# Substitutions in an antibody Fv against a bacterial 4Fe-4S ferredoxin-type protein

The target is a bacterial 4Fe-4S ferredoxin-type domain-containing protein, possibly just one domain of it: MNSPADKVTIEKKRCKGCELCVIFCPRKRISMSAGLNAYGVRYAVFTDETGEAACNSCGFCYLVCPEVAIEIRK

The starting binder is an antibody Fv with heavy and light variable domains: VH: EVQLQQSGAELVKPGSSVKISCKTSGDLFSYFSTNWVKQSHGKSLEWIGNIAGGDGTTRYNQKFKGKATLTVDKSSSTAYIQLNSLTSEDSAVYYCARSLSKARRGLLFMFFYWGQGTTLTVSS VL: DIVMTQSPASLSASVGDTVTITCRASEFIGNELTWYQQKQGGSPQLLVYADFPWDDAVPSRFSGSGSGTQFSLKINRLQPEDFGTYYCQHGYRGTAAFGGGTKLEIK

Residues are numbered sequentially along each chain, without an antibody numbering scheme. Binder residues are called heavy or light, and all others belong to the target. Every structure and binding outcome here is a computational estimate, and none has been measured.

The site is largely hydrophobic, with L20, I23, F24, F60, Y62, L63 and V64 in helices and C18, P26, K28, N56, S57, C58, P66 and V68 in loops. At the start, CDR-H1 lies against C18 and L20, while CDR-H3 reaches from L20 and F24 to Y62, L63, V64 and V68. The light chain covers F24, N56, C58 and F60 and forms a salt bridge with K28. Each variant is made from, and compared with, the best design so far, called the parent.

1. The first variant is heavy L100I/L107R, both in CDR-H3. Heavy L100 packs against L20, F24 and V64, and heavy L107 against L63 and V64. Predicted affinity turns out higher, and this variant becomes the parent. The isoleucine keeps the leucine's partners, while the arginine finds no steady contact. Heavy A103 now meets V64, heavy L108 and light Y49 meet L63, and heavy Y31 leaves L20. The loop may settle better on the hydrophobic surface, but neither substitution can be credited alone.

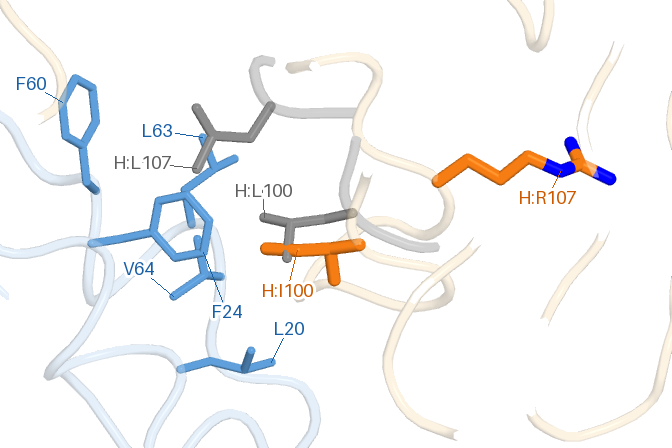
Heavy L100I/L107R near L20, F24, F60, L63 and V64, with old side chains gray, new ones orange and target residues blue. Throughout, dashed lines are the polar contacts of just the one model drawn; the text follows the consensus of the predictions, so the two can differ.

2. Light F52Y adds a hydroxyl to a CDR-L2 ring that rests on N56, C58 and F60. The change is predicted to be neutral for binding, so the parent stays. Tyrosine touches the same residues, suggesting that the shared ring does the work.

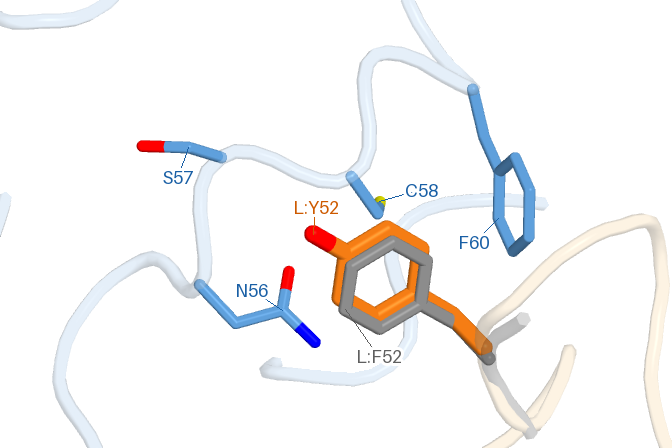
Light F52Y beside N56, S57, C58 and F60.

3. Heavy R107G removes the new arginine, which has no stable partner on the target. The model expects binding to hold, and the parent keeps its arginine. Glycine makes no lasting contact either, so this side chain probably contributes little in the present pose.

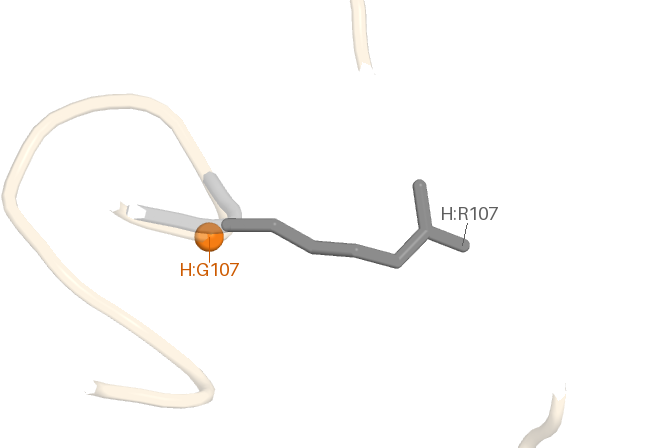
Heavy R107G, with no target residue near enough to draw.

4. Light Y49D replaces a framework tyrosine that lies against F60 and L63. Computed affinity comes out lower, and the variant is dropped. Aspartate reaches F60 but not L63. Heavy A103 loses V64 and heavy L108 loses L63, although heavy Y31 regains L20. A short, charged side chain is probably a poor cover for this nonpolar patch.

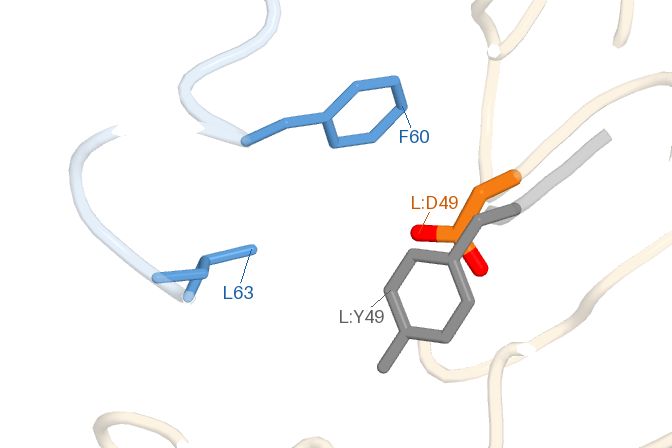
Light Y49D beside F60 and L63.

5. Light Y49T puts a small, uncharged residue in place of the same ring over F60 and L63. This is a large setback for predicted binding, and the tyrosine stays. The model cannot place the binder with confidence, so there are no new contacts to interpret. Since threonine is neutral, charge alone is unlikely to explain the sensitivity of this position.

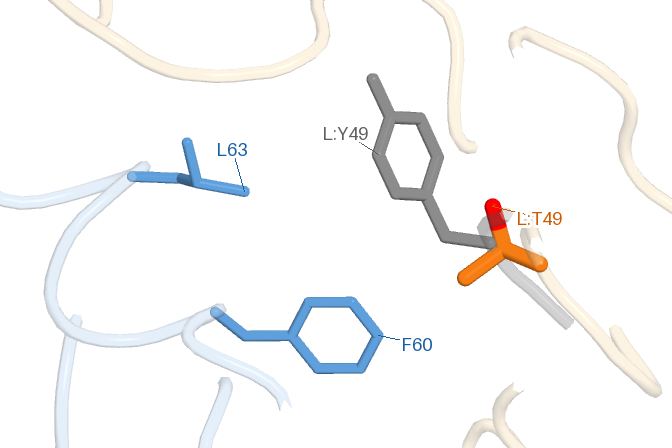
Light Y49T with F60 and L63.

6. Light D56G removes a CDR-L2 aspartate that leans on K28. Binding is expected to stay about level, and the parent is unchanged. Glycine gives up the K28 contact and makes a backbone-to-backbone hydrogen bond with P26, which may offset the loss.

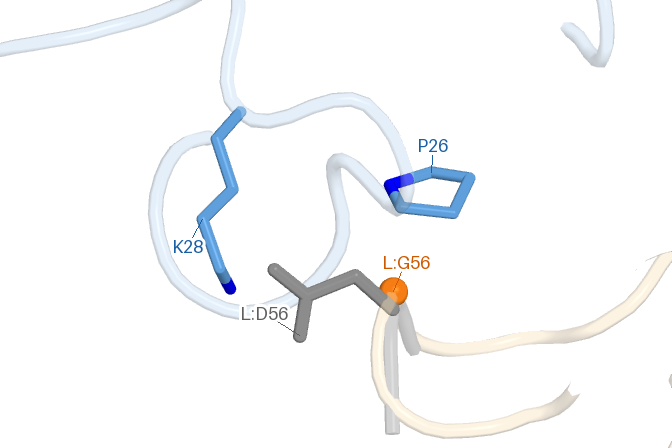
Light D56G near P26 and K28.

7. Heavy L108G strips away a CDR-H3 side chain that packs against L63. Modelled affinity is lower, so the leucine is kept. Glycine only grazes L63, and heavy A103 loses V64. New contacts from heavy Y31 to L20 and P66, and from light F52 to S57, apparently do not compensate. The likely cost is lost hydrophobic burial, perhaps along with a more flexible loop.

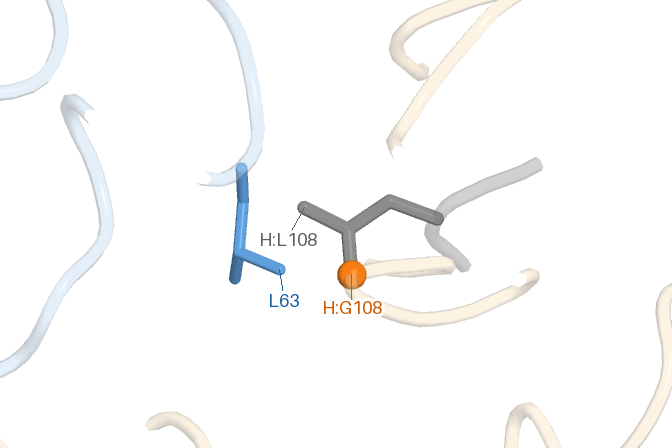
Heavy L108G beside L63, with the old binder superimposed on the new pose.

8. Light Y49L exchanges the tyrosine on F60 and L63 for an aliphatic residue. The substitution is predicted to harm binding severely and is discarded. Leucine touches only F60. Heavy R104 loses its packing against Y62 and L63 and its backbone hydrogen bond with L63, while heavy R105 picks up Y62. Hydrophobicity alone seems insufficient here, and the broad ring may also help position CDR-H3.

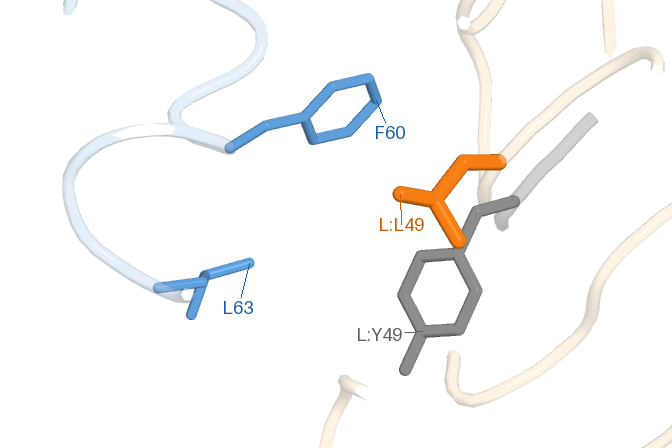
Light Y49L beside F60 and L63.

9. Heavy F112Y adds a hydroxyl to a CDR-H3 ring that contacts F24. The model expects binding to rise, and this becomes the parent. Tyrosine still touches F24, and the surrounding contacts rearrange. Heavy Y31 gains L20, heavy F32 gains F24 and heavy R107 gains L63, while heavy A103 leaves V64, light Y49 leaves L63 and light W54 leaves F24. A more polar residue may suit this spot, with the benefit arising through its neighbors.

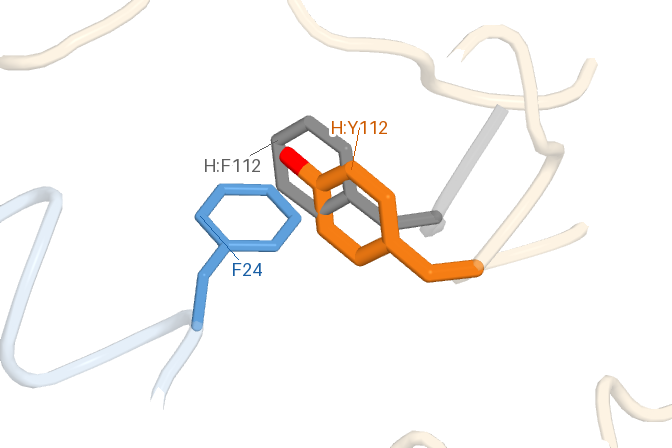
Heavy F112Y next to F24.

10. This variant pairs heavy Y31R in CDR-H1 with light D55E in CDR-L2. The tyrosine covers C18 and L20, and the aspartate forms a salt bridge with K28. Predicted affinity turns out far lower, and neither substitution is kept. The pose shifts, with arginine retaining only C18 and glutamate finding no steady partner. Heavy D27 comes close to the like-charged E19, and heavy F32, R107 and L108 lose F24, L63 and F60, respectively, though heavy A103 regains V64 and light Y49 regains L63. Lost packing, the broken salt bridge and repulsion could all contribute, and the two substitutions cannot be separated.

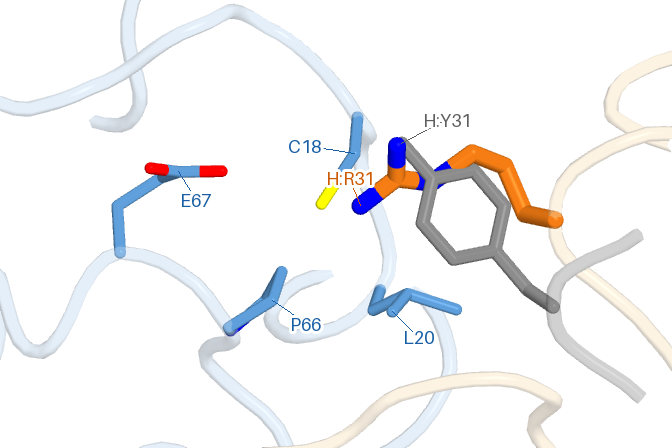
Heavy Y31R near C18, L20, P66 and E67.

11. Heavy I100T puts a smaller, polar residue where isoleucine spans L20, F24 and V64. In the model this is a setback for binding, so the isoleucine stays. Threonine reaches only F24, and heavy F32 loses F24 as heavy Y31 gains P66. Both leucine and isoleucine bridge this patch, so it probably needs a nonpolar side chain of about their size.

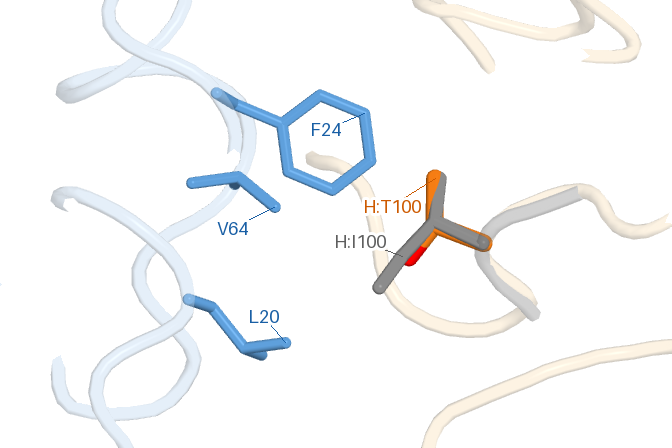
Heavy I100T among L20, F24 and V64.

12. Light D56L replaces the aspartate, which in this parent touches K28 and shares a backbone hydrogen bond with P26. Binding is expected to fall steeply, and the variant is set aside. Leucine keeps both interactions and adds R27. Elsewhere, heavy R107 loses L63 and heavy L108 loses F60, while heavy A103, light Y49 and light W54 recover earlier contacts. Glycine is tolerated in variant 6, so losing the charge is probably not the whole cause. A bulky, nonpolar group may simply fit badly beside the basic R27 and K28.

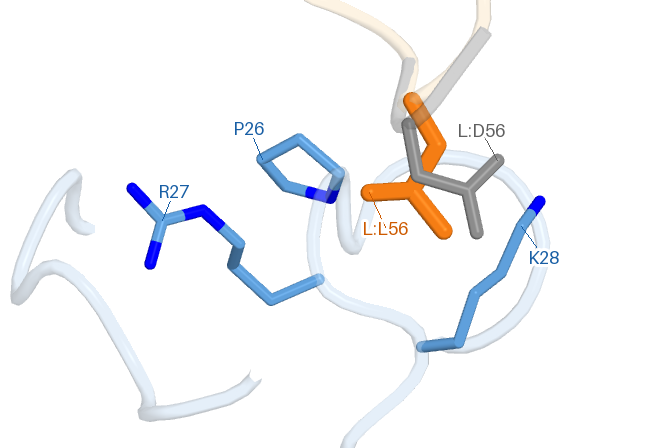
Light D56L beside P26, R27 and K28.

13. Heavy Y112D trades the ring against F24 for a short acidic side chain. Computed affinity is higher, and the variant becomes the parent. Aspartate hardly reaches F24 and no new contacts appear, so the contacts do not explain the gain. Together with variant 9, the result suggests that this position prefers polarity and does not need a ring.

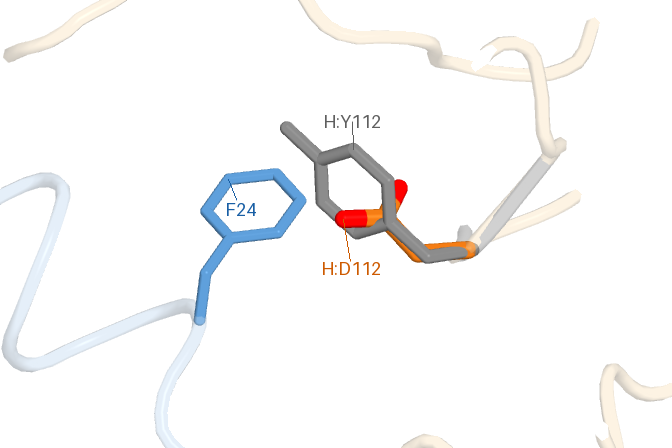
Heavy Y112D near F24.

14. Light Y49L is now made in the new parent, where the tyrosine touches only F60. It is a major setback for predicted binding and is not kept. Leucine still meets F60, but heavy I100 and L108 lose V64, and light F52 loses N56. Heavy A103 gains L63, light F52 gains P26 and light W54 gains F24. The tyrosine seems to support the packing around it as well as making its own contact.

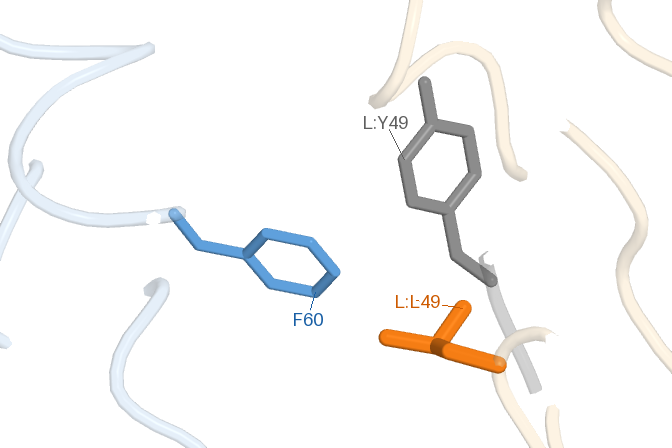
Light Y49L beside F60.

15. Heavy R98D reverses a charge at the base of CDR-H3, where arginine only brushes I23. The model expects binding to drop sharply, and the arginine stays. Aspartate has no steady target contact, and heavy L108 loses V64, although heavy R104 gains a hydrogen bond to the Y62 backbone and light W54 gains F24. These changes hardly explain so large a loss. Arginine here often supports the shape of CDR-H3, and it might pair with heavy D112, which a second aspartate would repel.

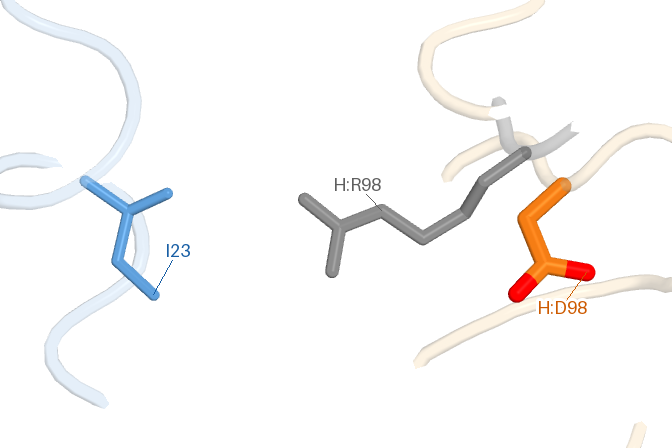
Heavy R98D near I23.

16. Light Y49D replaces the tyrosine on F60 with aspartate, this time in the current parent. Predicted affinity is far lower, and the parent stands. Aspartate still touches F60, but light F52 loses it. Heavy R107 leaves L63, and heavy L108 loses V64 while gaining F24. As with the other replacements here, removing the ring appears to unsettle neighboring contacts.

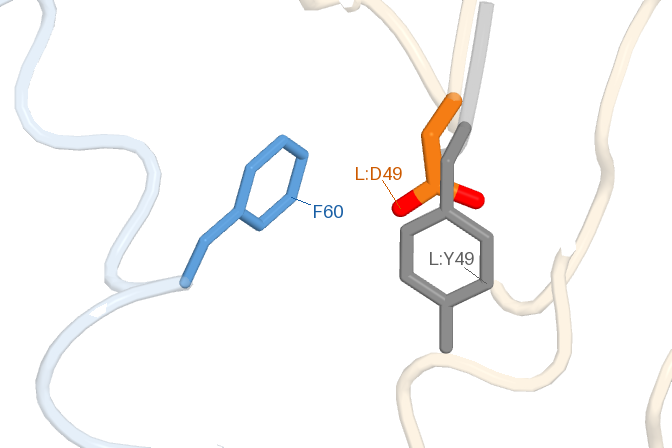
Light Y49D beside F60.

The best design is variant 13, which carries heavy L100I/L107R/F112D and the original light chain. Its interface is modelled with confidence, and it is predicted to bind far better than the starting Fv.

Its sequences are: VH: EVQLQQSGAELVKPGSSVKISCKTSGDLFSYFSTNWVKQSHGKSLEWIGNIAGGDGTTRYNQKFKGKATLTVDKSSSTAYIQLNSLTSEDSAVYYCARSISKARRGRLFMFDYWGQGTTLTVSS VL: DIVMTQSPASLSASVGDTVTITCRASEFIGNELTWYQQKQGGSPQLLVYADFPWDDAVPSRFSGSGSGTQFSLKINRLQPEDFGTYYCQHGYRGTAAFGGGTKLEIK

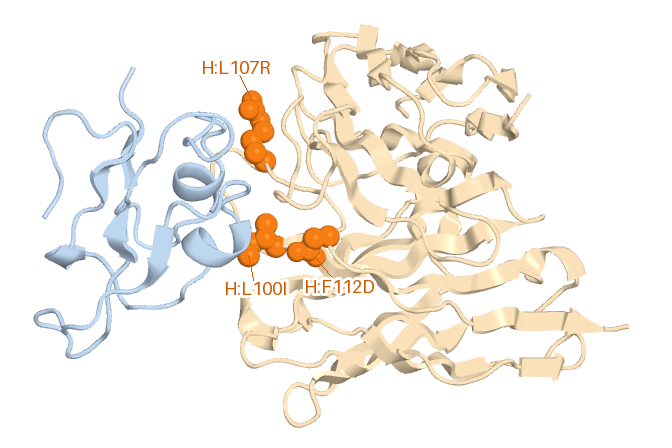
The final complex, with the target pale blue, the binder pale orange and side chains that differ from the start as orange spheres.

Against this target, the predictions favor nonpolar cover for both hydrophobic patches. Heavy 100 wants a residue like isoleucine across L20, F24 and V64, flanked by heavy Y31, F32 and M110. Heavy 108 favors leucine over glycine against F60, L63 and V64. Light 49 strongly favors its tyrosine on F60, while light 52 accepts phenylalanine or tyrosine. Heavy R104, never substituted, hydrogen bonds with Y62 and the L63 backbone.

Around these patches, the predictions favor small or polar residues. Light D55 and D56 both form salt bridges with K28 in the final model, though glycine is tolerated at light 56. Heavy 112 does best as aspartate among the residues tried, and heavy 107 accepts arginine or glycine. The changes predicted to weaken binding, and so to avoid, are removing the ring at light 49, shrinking heavy 100 or 108, placing a bulky hydrophobe at light 56, reversing the charge of heavy R98, and combining heavy Y31R with light D55E.